Biochemist: Which surface does this 94-residue minibinder cover on its target, an outer membrane protein from Bacteroides caccae?

The target sequence is: MNGHKFLKDDIFSVMLAVKIPLFHWGEGHGKIKSAKIELQKAEVMRDEMIEKMQLEVTRNYNILNEAELEVELTENAFSYAEENLQESSKSFETGMETLANFLEAQASWQKAYFEVISAKINYHIAKSKYLNSIGGL

The starting binder is: MSKLKELVEIMKEIRKLMKKLLKTTDTKKMIKLAEKLSKANHDLAEVADEIVDDDDDLSEEEKEFLSVKVKKEVDEVDDYINKIKKVVKEMMKQ

Predicted complex (target, then binder):
Amino acid sequence: MNGHKFLKDDIFSVMLAVKIPLFHWGEGHGKIKSAKIELQKAEVMRDEMIEKMQLEVTRNYNILNEAELEVELTENAFSYAEENLQESSKSFETGMETLANFLEAQASWQKAYFEVISAKINYHIAKSKYLNSIGGL
Amino acid sequence: MSKLKELVEIMKEIRKLMKKLLKTTDTKKMIKLAEKLSKANHDLAEVADEIVDDDDDLSEEEKEFLSVKVKKEVDEVDDYINKIKKVVKEMMKQ
């Protein structure tokens, strides 16, 4: 009696011990496959983020170059406006130029000066934005 | 002091204010200078209109043309001043 019962209990224990590892084997493969998919998604998201950051740096660099050119152009225009105002002032003092033309030269000089100031402010903003975009890499 | 002399003195004040505005990095000072420039340009326009109105050699049509021109020039300068003030105020929030 004891040998018959003892033999059946041993076979059942061995079958349970074998089943437990087999049961987990299927779950282990499912978790590895799910982890690979999540890694692939993260890699795609990283690559998209890098591309977006590279585009932003390029855009900010182009804006900075345009702002630098605008400073140069406005400074050149101001230089001409300053010369024109000096000539207009001399002509007005000698009666060779009207009050209207002298006032127009003054207004044009002031507008050209404001354009230099605006261009320099915009250059400072564009430079800060570019430096931030490369520092964010 | 003559109106013409007064006109020249206001133009000198504007030049001084513009030079200060270019040099300053203090945003509060930039706004104050911009406001002084607006006032100085309006004062310039008033003196210019008085000179034009007092000129007996100008026709009524010529006086009207010059008055419109002076007002247009002041309005254009005020547009620049307002743009500078707006940009500076946005910089102060950052």

Structural biologist: It covers a helical stretch where the target's Leu103, Trp109, Tyr113, Phe114 and Ile117 lie among polar residues such as Glu104, Gln110 and Lys111. The binder meets it mainly with helices 1 and 3. Every structure and change in binding here is computed, not measured. Each round is compared with the best design so far, the working design.

Biochemist: True or false: the V70E, Y80F variant binds less tightly than the starting design.

Structural biologist: True, predicted binding is far weaker. The binder's Val70 only grazes target Leu103, while its Tyr80 rests against target Lys111, Phe114 and Glu115, hydrogen-bonding to the last. The substitutions add a charge and remove a hydroxyl, but the variant cannot be placed reliably, so the cause is unclear.

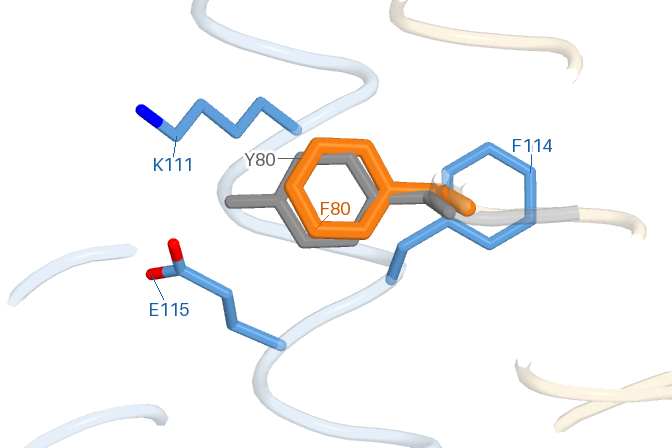
Y80F beside target Lys111, Phe114 and Glu115, with the old side chain gray, the new one orange and target residues blue. Throughout, dashed lines are the polar contacts of just the one model drawn; the description keeps to bonds found in a majority of the models.

Biochemist: If we swap in L4F and Y80W, does the binder hold on any differently?

Structural biologist: Yes, its predicted hold loosens. Binder position 4 loses its contact with target Phe92. Trp80 keeps target Phe114 but not Lys111 or Glu115, and binder Glu76 loses its salt bridge to Lys111. Either larger side chain could be a poor fit.

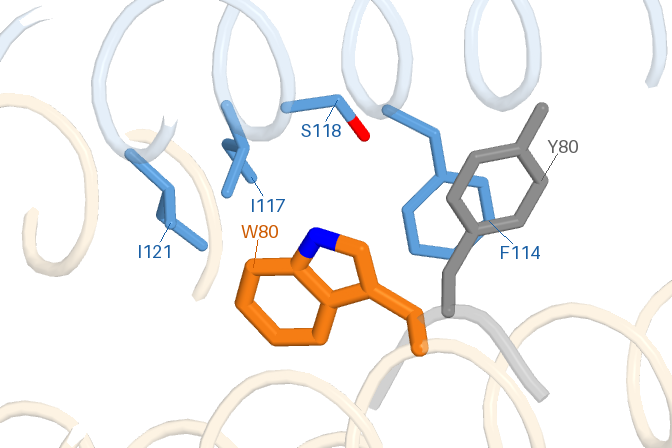
Y80W near target Phe114, Ile117 and Ile121, with the old binder laid onto the new pose.

Biochemist: L21F with L66N: good idea or bad idea for binding?

Structural biologist: Bad idea; computed binding drops. Binder Phe21 keeps target Ile117 and reaches Ile121, but Asn66 hardly meets target Ala100, where leucine sits snugly. Losing that nonpolar contact may outweigh the gain.

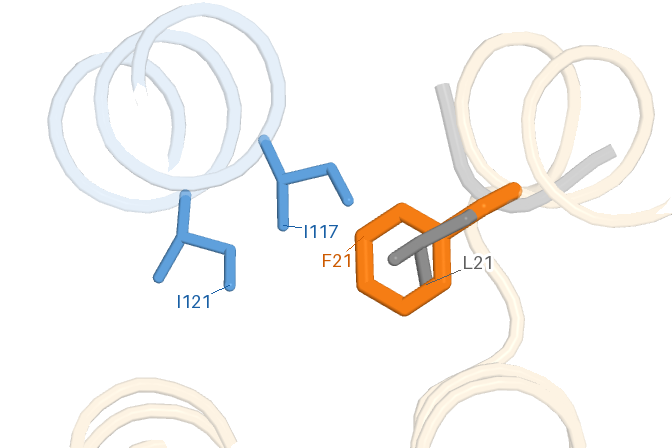
L21F beside target Ile117 and Ile121, with the old binder laid onto the new pose.

Biochemist: Do I84P and V87Y compromise recognition of the target?

Structural biologist: Yes, severely, in the prediction. Binder Ile84 leans on target Phe114, and Val87 brushes target Ile121 and Ile125. No dependable pose emerges for the variant. Proline lacks a backbone amide hydrogen and may disrupt helix 3, though the bulky tyrosine could also matter.

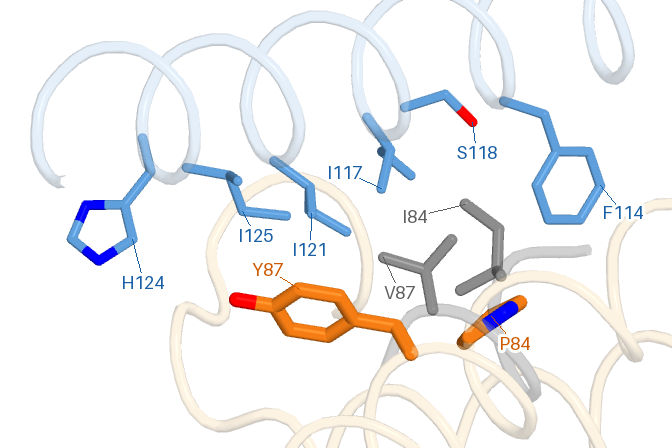
I84P and V87Y near target Phe114, Ile121 and Ile125, with the variant laid onto the earlier design's pose.

Biochemist: Suppose we introduce L37F and I84L. What happens to binding?

Structural biologist: Predicted binding decreases sharply. Both original binder residues touch target Phe114, and the variant's placement is uncertain. Crowding around that ring is possible, but this round cannot separate the substitutions.

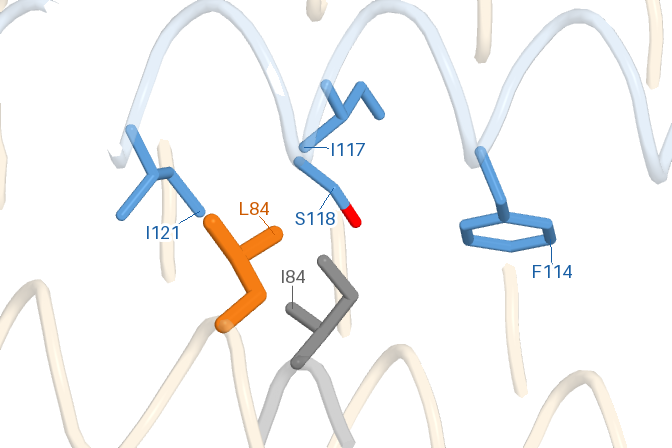
I84L near target Phe114, Ile117 and Ile121.

Biochemist: True or false: E73A with I84L binds less tightly than the working design.

Structural biologist: True, it is predicted to bind less tightly. The binder's short Ala73 scarcely reaches target Ala107, which glutamate covers. Binder position 84 trades target Phe114 for Ile121, which binder Val87 also meets, and the salt bridge to target Lys111 disappears. Those losses may explain the drop.

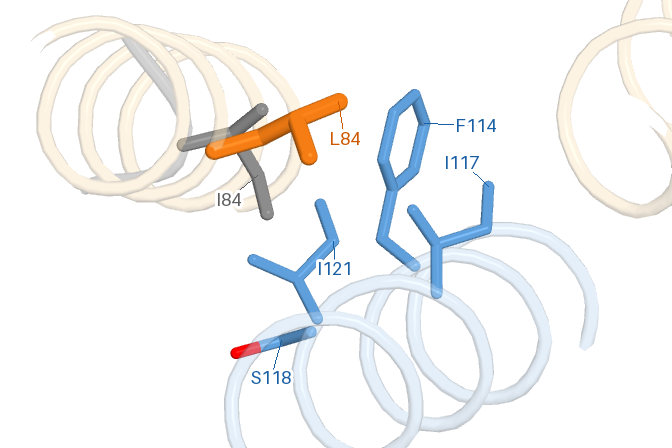
I84L with target Phe114, Ile117, Ser118 and Ile121.

Biochemist: With V8I and L22M swapped in, does the hold change?

Structural biologist: Yes, the modelled binder holds on better, and this becomes the working design. Binder Met22 keeps leucine's contacts with target Tyr113 and Ile117 and adds Val116, perhaps because a longer, flexible chain follows this nonpolar patch. Binder Leu44 also gains target Leu103. Position 8 has no lasting contact before or after, but may still contribute.

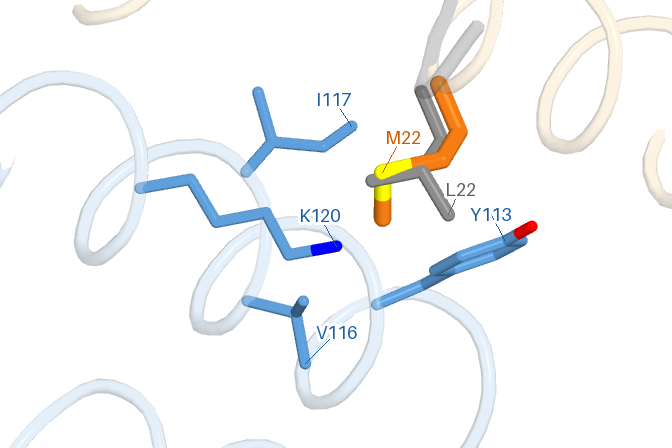
L22M among target Tyr113, Val116, Ile117 and Lys120.

Biochemist: M11T plus E73L: good idea or bad?

Structural biologist: Neither, really; predicted binding holds steady, and the pair is not kept. Binder Thr11 retains target Phe102 and Gln106. Leu73 removes a negative charge beside target Glu104 and adds contact with Leu103, but binder Leu66 leaves target Ala100. Gains and losses may cancel.

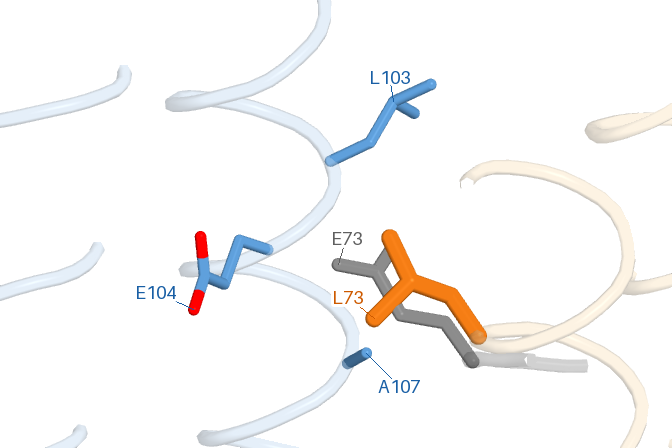
E73L beside target Leu103, Glu104 and Ala107.

Biochemist: Does A40T compromise recognition?

Structural biologist: No, predicted recognition is about the same. Neither alanine nor threonine at this helix 2 position steadily touches the target, so that is unsurprising. The working design keeps alanine.

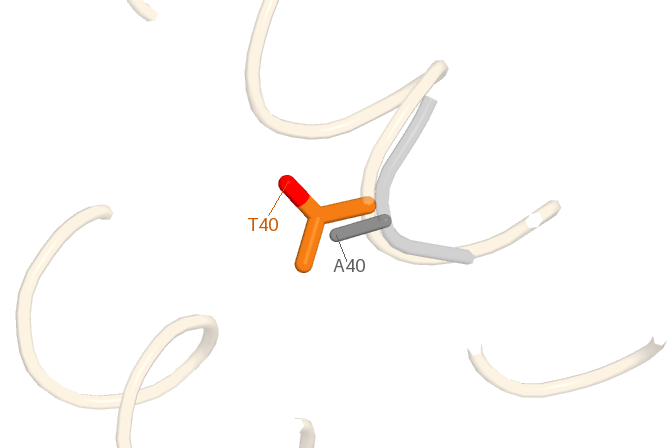
A40T, with no target residue close enough to be drawn.

Biochemist: What happens to binding if I84L goes in alone?

Structural biologist: Predicted binding increases, and the substitution joins the working design. Binder Leu84 keeps target Phe114 and adds Ile117, while binder Leu21 gains Phe114 too. Moving the side chain's branch away from the backbone may let this hydrophobic cluster settle better. The earlier losses involving I84L may therefore reflect its partners or the different background.

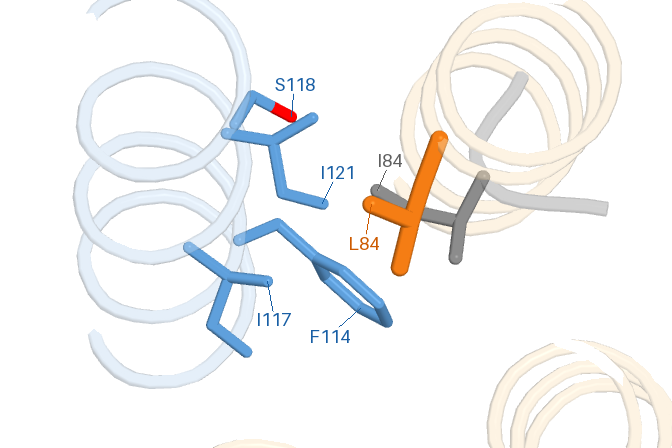
I84L alongside target Phe114, Ile117, Ser118 and Ile121.

Biochemist: True or false: Y80F alone binds less tightly than the working design.

Structural biologist: True, much less tightly by prediction. Binder Phe80 lies against target Phe114 and Ile117, giving up Lys111 and the hydrogen bond to Glu115. Binder Glu76 also loses its salt bridge to target Lys111. In this particular sequence, the hydroxyl seems to support that polar network.

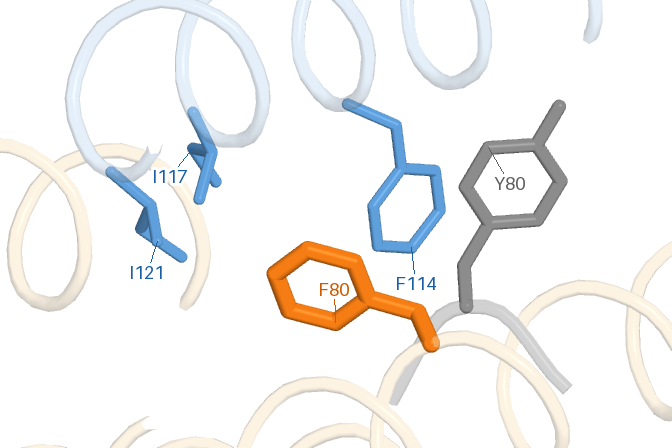
Y80F near target Phe114, Ile117 and Ile121, with the old binder laid onto the new pose.

Biochemist: If we swap in A48L and L84I, is the hold any different?

Structural biologist: Yes, the computed hold is far weaker. Binder Leu48 presses on target Leu103, which alanine only skims, but binder Leu44 loses that contact. Ile84 still meets target Phe114 and Ile117, while binder Leu21 leaves Phe114. Undoing I84L probably costs something, and added bulk at 48 may displace neighbours.

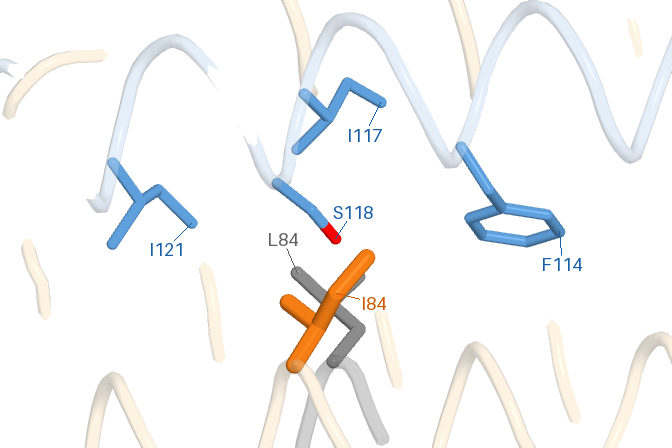
L84I near target Phe114, Ile117 and Ile121.

Biochemist: Is M11E a good or bad idea for binding?

Structural biologist: Neither; expected affinity stays about level, so methionine remains. Binder Glu11 keeps target Phe102 and Gln106 but loses Leu103 and a backbone hydrogen bond to Gln106. New contacts from binder Leu7 to target Phe92 and Phe102 may compensate.

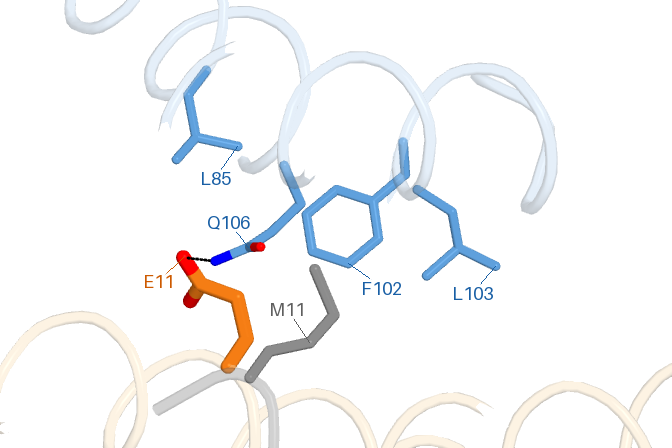
M11E among target Leu85, Phe102, Leu103 and Gln106.

Biochemist: Do M18Y and M22Q compromise recognition?

Structural biologist: Yes, predicted recognition suffers. Binder Tyr18 and Gln22 gain hydrogen bonds to target Gln110 and Tyr113, respectively. However, position 22 loses target Val116, and binder Leu7, Leu21 and Leu44 lose nonpolar contacts. Polar groups must shed water to pair up, so the new bonds may not repay the lost packing.

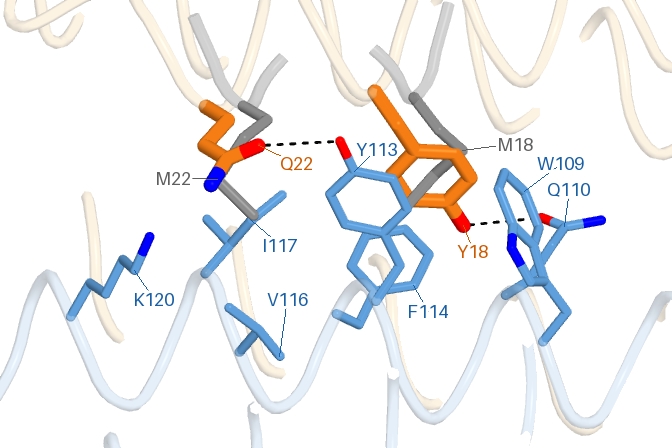
M18Y and M22Q with target Trp109, Gln110, Tyr113, Phe114, Val116 and Ile117.

Biochemist: Say we introduce L21W. What does binding do?

Structural biologist: It falls steeply in the prediction. Binder Trp21 touches target Phe114 and Ile117 just as leucine does, so the local contacts do not explain it. Binder Ile14 loses target Gln110 and binder Leu44 loses target Leu103, suggesting that the large ring disturbs the fit farther away.

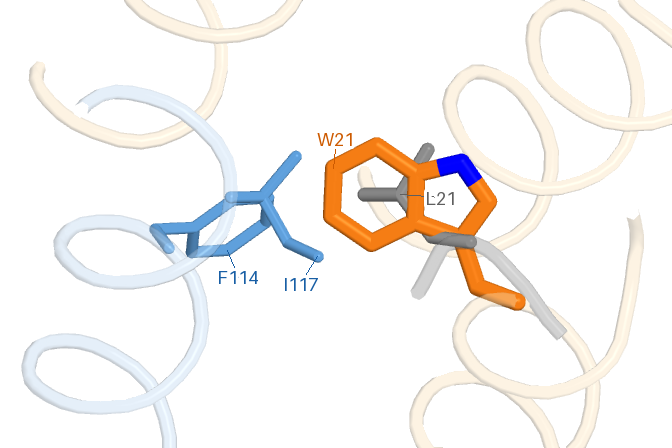
L21W beside target Phe114 and Ile117.

Biochemist: True or false: K69M with Y80F binds less tightly than the working design.

Structural biologist: False; it is predicted to bind more tightly, and both substitutions are kept. Binder Met69 gives up lysine's salt bridge to target Glu104, while still touching it and adding Leu103. Binder Phe80 leaves target Lys111 and Glu115 to sit on Tyr113 and Phe114. The pose shifts: binder Ile8 reaches target Phe92 and binder Lys12 pairs with target Glu93, although binder Leu7, Ile14 and Leu21 lose contacts. Since Y80F alone is unfavorable, Met69 may permit an arrangement that no longer needs the hydroxyl.

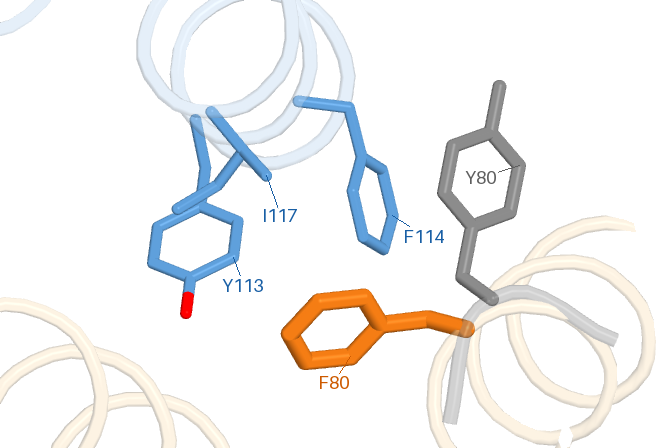
Y80F near target Tyr113, Phe114 and Ile117, with the old binder laid onto the new pose.

Biochemist: Which design is best overall?

Structural biologist: The one carrying V8I, L22M, K69M, Y80F and I84L. Its predicted binding is far better than the starting design's, and its interface is modelled with confidence.

Its sequence is: MSKLKELIEIMKEIRKLMKKLMKTTDTKKMIKLAEKLSKANHDLAEVADEIVDDDDDLSEEEKEFLSVMVKKEVDEVDDFINKLKKVVKEMMKQ

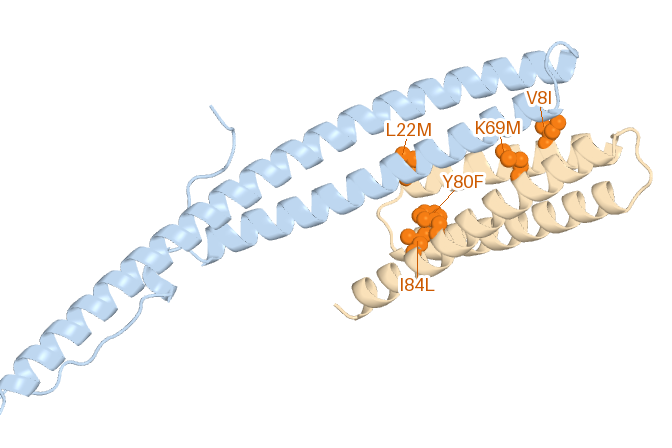
The whole final complex, with the target pale blue, the binder pale orange and side chains that differ from the start as orange spheres.

Biochemist: So what does this target want from a binder?

Structural biologist: The predictions favor nonpolar, often flexible side chains along its helical face. On binder helix 1, Leu4, Ile8 and Met11 cover target Phe92 and Phe102, while Met18 and Met22 cover target Trp109, Tyr113, Phe114 and Val116. On helix 3, Phe65, Leu66 and Met69 gather around target Leu103, and Phe80 meets the target's aromatic rings. Leucine is favored at binder position 84, though its contacts belong to the earlier pose.

Polar partners complete the interface: binder Lys12 and Lys19 form salt bridges with target Glu93 and Glu82, and binder Arg15 and Glu76 hydrogen-bond to target Gln106 and Gln110.

The predictions argue against tryptophan at binder position 21 and, less certainly because they come from paired substitutions, against proline in helix 3, extra bulk at 37 or 48, and polar residues at 22 or 66. They favor keeping the hydroxyl at position 80 unless methionine at 69 accompanies its removal.